The target is a DUF427 domain-containing protein.

Target sequence: MSTSNVPNPARSVKTPGPDHPITIERNPSRVVVTVAGRIVADTRDALMLREAHYPPVFYIPRKDVDMALLERTDHSTYCPYKGDAAYFSIPSGGERAVDAIWTYESPFPAVEPIRDHLAFYADRVDSIEQHQ

Starting nanobody, numbered sequentially along the chain: QVQLQESGGGSVQAGGSLKLSCAASGRIDSSYYLGWFRQAPGQDREFVATIASSGVRFYADSVKGRFTISRDNAKNTGYLQMNSLKPEDTAVYYCAAFIFRPSDGPVTYVYWGQGTQVTVSS

Computed backbone of the complex, before any changes:
């Protein structure tokens, strides 16, 4: 068994609060993501995550993403509020769409609702449209 | 280091229009979003709109259909066209730039302008 219980400052865990608020709300509008003329995601079940003063992010249920268009990569990052992020590329989008999608496979409790959801970098896809 | 210069604020009557501009300068060697937040006295800074370098746009529900965000990438300048203004839109409007480093994941660096006052009288 691992002896990796030694505290590591890079792995701190934080809880959202007034200094760093995170809210997650249901978004009933249709959200469509397009890359290279193809629909990669189409949902009426997106979540809108708002975090501190960052731009809002749609988290799209995995069931509404065309996973066959995606390739998981070995890139990984860590957020002390949300956990470890895994990444996907969209090969049809070329170099611009490398690691264009992130997901938290084991989200921390405060953001549990984003489990099984994918988020897209807006500048690495062709469009993210919100329709009535 | 990114510097943001806002312009276009002022006073108008309800129903009027204003167009805000935000010129970004300095060292910008990655893609970035431009956005607008606003703050009324005694309240927290509130998200208004943002636009990615790709042109993808997001709006707060309170401004949808009335405000339009745009950008000119060649000039590193963003614009906020504000129509059908209401007294509730009275605030200091801050331009923001959100810089993504590819190696850092979803975490962003945020730069703020100094703010421009928008006053909408009833």
């Amino acid at each position: 068994m691992s002896t990796s219980n030694v505290p590591n400052p890079a792995r701190s865990v934080k809880t959202p609060g007034p200094d760093h608020p995170i809210t997650i709300e249901r978004n009933p509008s249709r959200v469509v993501v397009t890359v290279a003329g193809r629909i990669v995601a189409d949902t009426r079940d997106a979540l809108m995550l708002r975090e501190a003063h960052y731009p809002p992010v749609f988290y799209i249920p995995r069931k509404d993403v065309d996973m066959a268009l995606l390739e998981r990569t070995d890139h990984s990052t860590y957020c002390p509020y949300k956990g470890d992020a895994a990444y996907f590329s969209i090969p049809s989008g070329g170099e611009r769409a490398v690691d264009a999608i992130w997901t938290y496979e084991s989200p921390f409790p405060a953001v549990e609702p984003i489990r099984d959801h994918l988020a897209f970098y807006a500048d690495r896809v062709d469009s993210i449209e919100q329709h009535q | 280091q990114v510097q943001l210069q806002e312009s276009g604020g002022g006073s108008v009557q309800a129903g009027g229009s204003l167009k805000l501009s935000c010129a970004a300068s300095g060292r910008i060697d990655s893609s970035y979003y431009l956005g607008w937040f606003r703050q009324a006295p005694g309240q927290d800074r509130e998200f208004v709109a943002t636009i990615a370098s790709s042109g993808v746009r997001f709006y707060a529900d309170s401004v949808k259909g009335r405000f339009t965000i745009s950008r000119d990438n060649a000039k590193n300048t963003g614009y906020l066209q504000m129509n059908s203004l209401k007294p509730e839109d009275t605030a200091v409007y801050y331009c923001a730039a959100f810089i993504f480093r590819p190696s850092d994941g979803p975490v962003t660096y945020v730069y703020w302008g100094q703010g421009t006052q928008v006053t909408v009288s009833s």

All structures and binding effects described here came from computation, not experiment.

The first step was R101→D, a charge reversal at a CDR3 residue with no persistent target contact. Our model estimated that it left binding essentially unchanged, and it was not kept. D101 made no lasting contact either, which probably explains the indifference to charge. Elsewhere, binder S53 gained hydrogen bonds to target D123, while binder K64 lost its bond to target Q130.

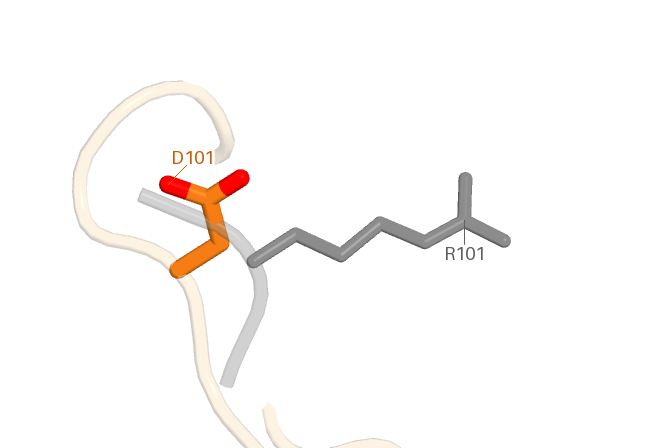
R101→D, with the old side chain gray and the new one orange; target residues, blue in the close-ups, are too distant to appear here. Each close-up shows one of several predicted models, with close polar atoms joined by dashes; the text goes by what most predictions agree on, which may be fewer bonds.

The second step combined Y33→E, S54→Y and F98→S. Y33 in CDR1 and S54 in CDR2 both hydrogen-bonded to the backbone of target A122, while F98 in CDR3 rested on target Y54 and P55. The predicted takeaway was that binding deteriorated sharply. The variant could not be placed reliably on the target. Removing two aromatic rings while enlarging a small hydrogen-bonding residue offered several possible causes.

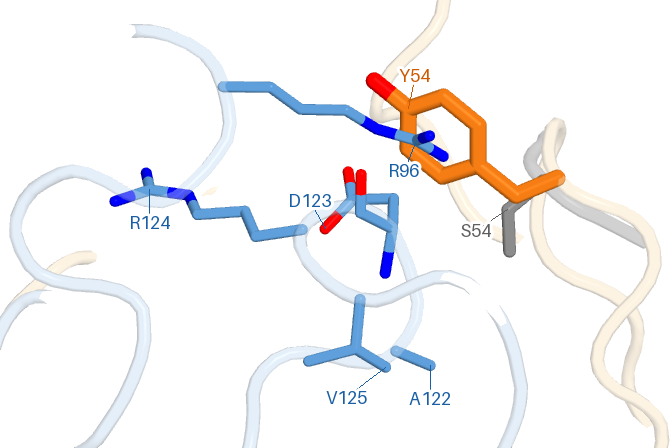
S54→Y, overlaid on the earlier pose, near target R96, A122, D123 and R124.

Next came F100→Y and G105→T in CDR3. F100 lay against target Y121, and G105 grazed target T77, Y87 and Y121. With these mutations, predicted binding appeared diminished. Y100 kept the Y121 contact, and T105 met target W102 and hydrogen-bonded to target Y104. However, binder Y33, A52 and V56 lost interactions around target A122 and S127, so the CDR3 gains may have come at the other loops' expense.

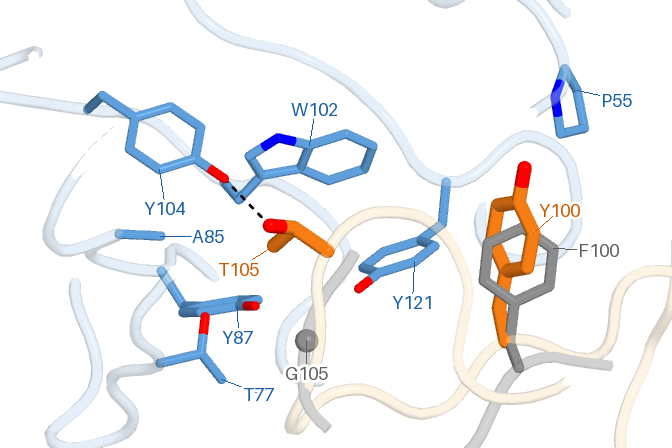
G105→T and F100→Y among target P55, T77, Y87, W102, Y104 and Y121.

The fourth step paired Y33→G with F58→H, replacing the tyrosine on target A122 and a CDR2 ring that leaned on the target's P56 and F58. In modelled binding, the pair made the nanobody far inferior to the running best. No dependable pose emerged. Glycine removed a whole side chain and histidine put polarity against a nonpolar patch; either could have been responsible.

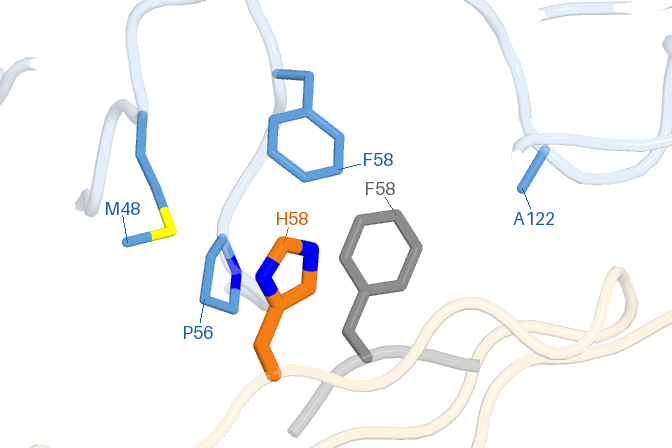
F58→H beside target M48, P56, F58 and A122.

F98→W and G105→W enlarged the ring on target Y54 and P55 and the glycine that skimmed target T77, Y87 and Y121. Our model estimated no real change in binding, and neither was retained. W98 preserved the ring's contacts and added a hydrogen bond to the backbone of target H53, while W105 only brushed the surface. Both sites apparently had room for bulk without rewarding it.

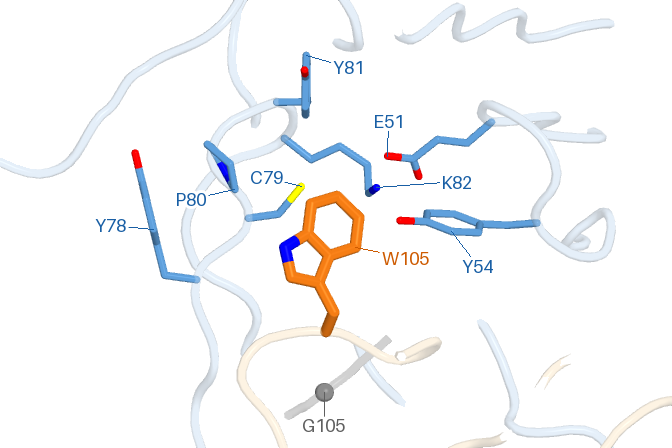
G105→W near target E51, Y54, Y78, Y81 and K82.

The sixth step made F58→D, F98→L and T108→I. Binder F58 touched target P56 and F58, F98 touched target Y54 and P55, and T108 in CDR3 also met that Y54. The computed takeaway was a steep deterioration in binding, with no trustworthy pose. A carboxylate on a nonpolar surface was a plausible culprit, although the other mutations could have contributed.

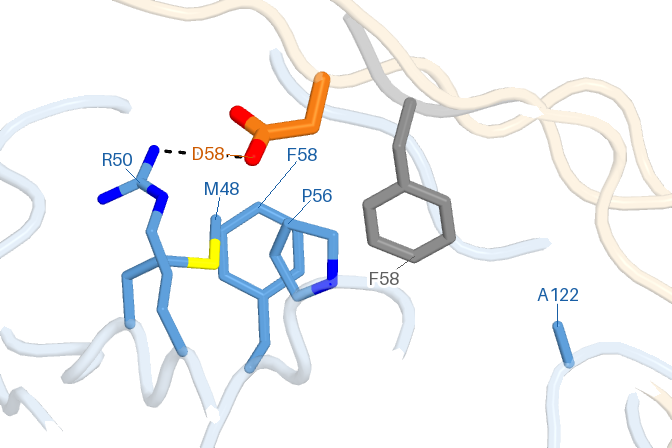
F58→D beside target M48, R50, P56 and F58.

S54→F and T108→M followed, at the serine bonded to the backbone of target A122 and the threonine against target Y54. In their presence, modelled binding appeared weaker, and the binder's placement was uncertain. Like tyrosine earlier, phenylalanine at 54 may have been too large to replace serine's close backbone bond, though neither was tested alone.

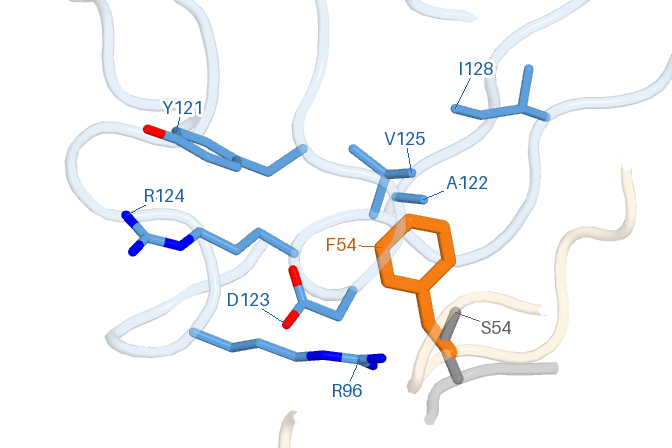
S54→F, overlaid on the earlier pose, near target R96, Y121, A122 and D123.

The eighth step changed CDR3 with F100→L, S103→L and P106→A. F100 contacted target Y121, S103 grazed target T77, and P106 sat on target W102. Together they were predicted to make the binder inferior to the running best. Without a reliable pose, there were no contacts to explain why.

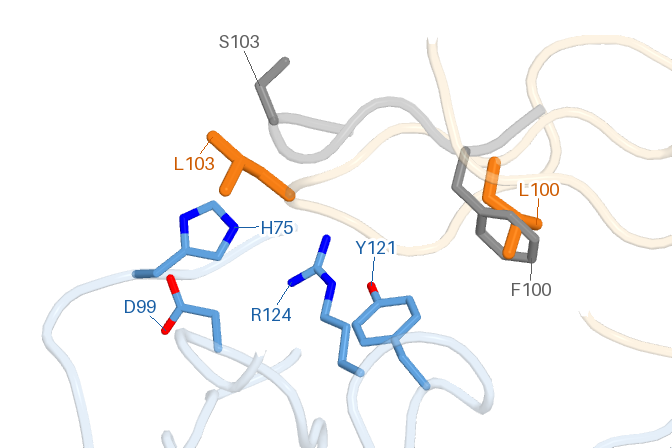
S103→L and F100→L near target H75, D99, Y121 and R124.

D104→Y replaced a CDR3 aspartate that only just reached target T77. Our model estimated that binding stayed about the same, so the starting design remained the running best. The tyrosine found no stable partner, suggesting an exposed position. Binder P102 gained contact with target R124, while binder A52 and V56 lost some contact.

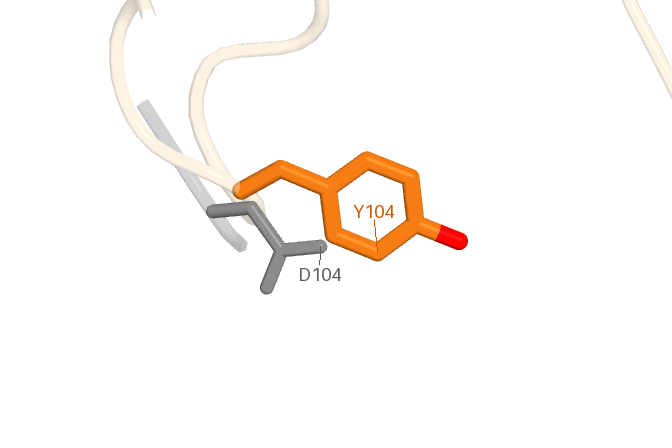
D104→Y, with no target residue near enough to be drawn.

The tenth step combined V56→N, S103→A and D104→Q. V56 in CDR2 lay against target A122, S127 and I128, while the other two lightly touched target T77. The predicted takeaway was a large improvement in binding, and this became the running best. N56 stayed against S127 and hydrogen-bonded to the backbones of A122 and I128, whereas A103 and Q104 remained peripheral. An amide can satisfy exposed backbone groups as valine cannot, making N56 the likeliest contributor, though it was not isolated.

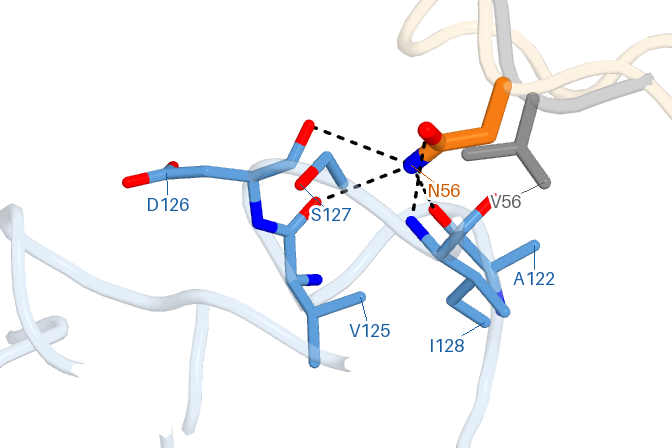
V56→N beside target A122, V125, D126, S127 and I128.

On that design came A52→V and P102→I. A52 in CDR2 nestled against target A122 and D123, and the backbone of P102 in CDR3 hydrogen-bonded to target H75. With both mutations, computed binding appeared greatly diminished. I102 kept its bond and reached target Y87, D99, Y121 and R124, but V52 lost D123 and binder N56 lost its bond to target I128. Valine may have crowded CDR2, or removing proline may have loosened CDR3.

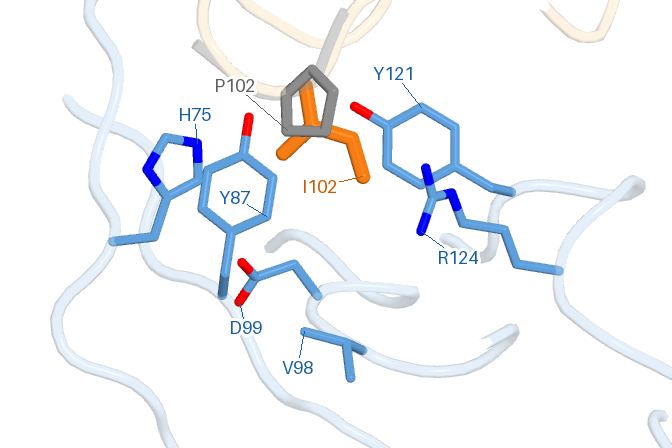
P102→I among target H75, Y87, D99, Y121 and R124.

P106→I alone altered the proline that now rested on target W102 and Y121. It was predicted to make the binder superior to the running best, and was carried forward. I106 itself merely brushed target Y54, but its neighbors gained: binder A103 met target Y121, and the backbones of binder P102 and G105 hydrogen-bonded to target K82 and Y54, respectively. Releasing proline's backbone constraint probably let the loop settle differently, although the earlier alanine had brought no predicted gain in a triple mutant.

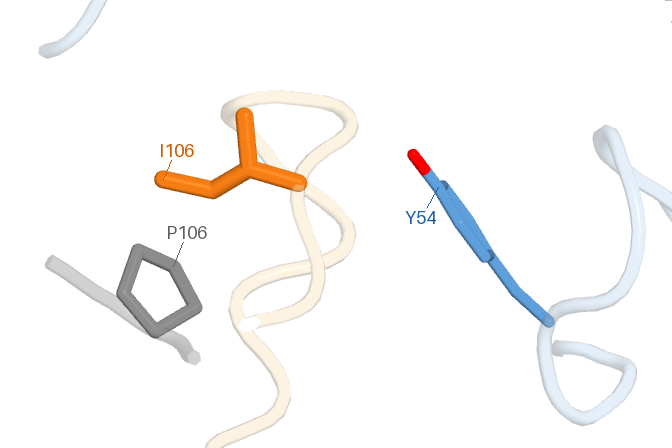
P106→I near target Y54, with the old binder overlaid on the new pose.

The thirteenth step made F100→I and V107→I in CDR3. F100 by then covered target Y54, P55 and V57, and V107 touched the same Y54. Our model estimated that the pair greatly diminished binding. The pose shifted, leaving I100 on target Y121 and I107 on target Y54 and P55, and binder D61 lost its salt bridge to target R50. A branched side chain probably could not reproduce the flat ring's fit, though I107 may have shared the blame.

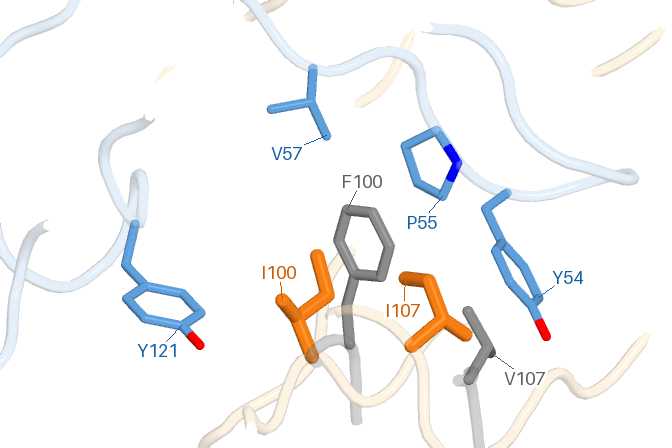
F100→I and V107→I with target Y54, P55, V57 and Y121.

F58→I and G105→S came next. Binder F58 now touched target F58 and A122, and G105 hydrogen-bonded through its backbone to target Y54. The modelled takeaway was that binding improved, and both mutations joined the running best. I58 settled on target P55 and P56, S105 hydrogen-bonded to target E51 and K82, and binder Y33 and S54 gained contact with target D123. Isoleucine kept 58 nonpolar, unlike histidine or aspartate, and serine's small hydroxyl plausibly suited the charged pair; their shares could not be separated.

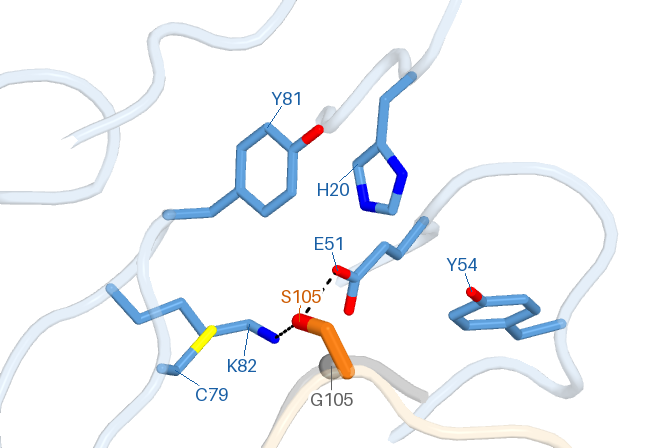
G105→S among target H20, E51, Y54, Y81 and K82.

A52→F and A103→F enlarged two alanines. A52 sat against target A122 and D123, while A103 met target W102 and Y121 and made a backbone hydrogen bond to target Y104. In their presence, predicted binding appeared much weaker, with no credible pose. One or both sites probably lacked room for a ring, consistent with the earlier results for V52 and L103.

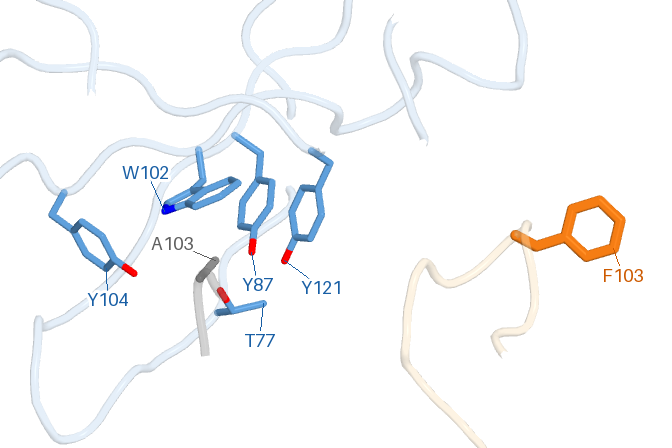
A103→F, overlaid on the earlier pose, near target T77, Y87, W102, Y104 and Y121.

Q104→S shortened a side chain lying against target T77. It was predicted to leave the binder on par with the running best, and was not adopted. S104 only skimmed target T77 through P80 and Y104, so glutamine's contact probably contributed little.

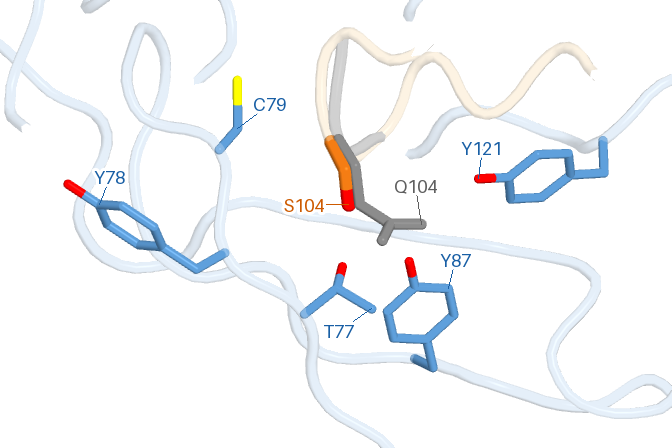
Q104→S near target T77, Y78, C79, Y87 and Y121.

The best design overall came from the fourteenth step and carried V56→N, F58→I, S103→A, D104→Q, G105→S and P106→I. It had a confidently modelled interface and was predicted to bind far better than the start.

Final sequence: QVQLQESGGGSVQAGGSLKLSCAASGRIDSSYYLGWFRQAPGQDREFVATIASSGNRIYADSVKGRFTISRDNAKNTGYLQMNSLKPEDTAVYYCAAFIFRPAQSIVTYVYWGQGTQVTVSS

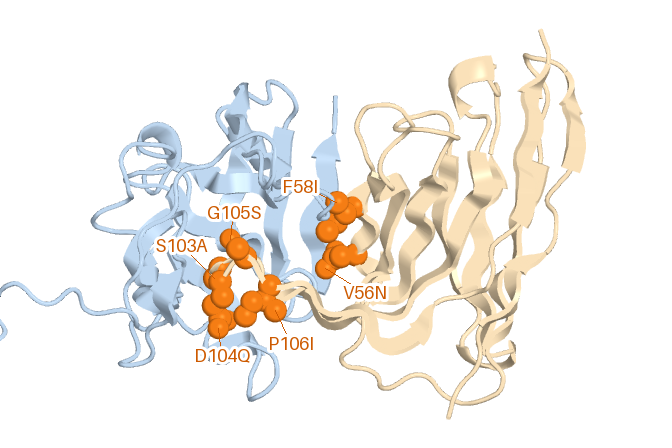
The final complex, with the target pale blue, the binder pale orange and side chains that differ from the start as orange spheres.

The predictions favor nonpolar cover for target Y54, P55, P56 and V57, supplied by binder F47, I58, F98, F100 and V107, with aromatic rings at 98 and 100. Around target A122, D123 and I128, they favor hydrogen bonding from binder Y33, S54 and N56, beside a small A52. In CDR3, they favor P102 and a small A103 against target W102 and Y121, serine at 105 facing target E51 and K82, and isoleucine over proline at 106. Framework D61 and K64 add polar links to target R50 and Q130, while binder positions 101 and 104 appear tolerant. The changes to avoid, all inferred from combined mutations, are bulk at binder 52, 54 or 103, polarity at 58, and loss of Y33, F100 or the ring at 98.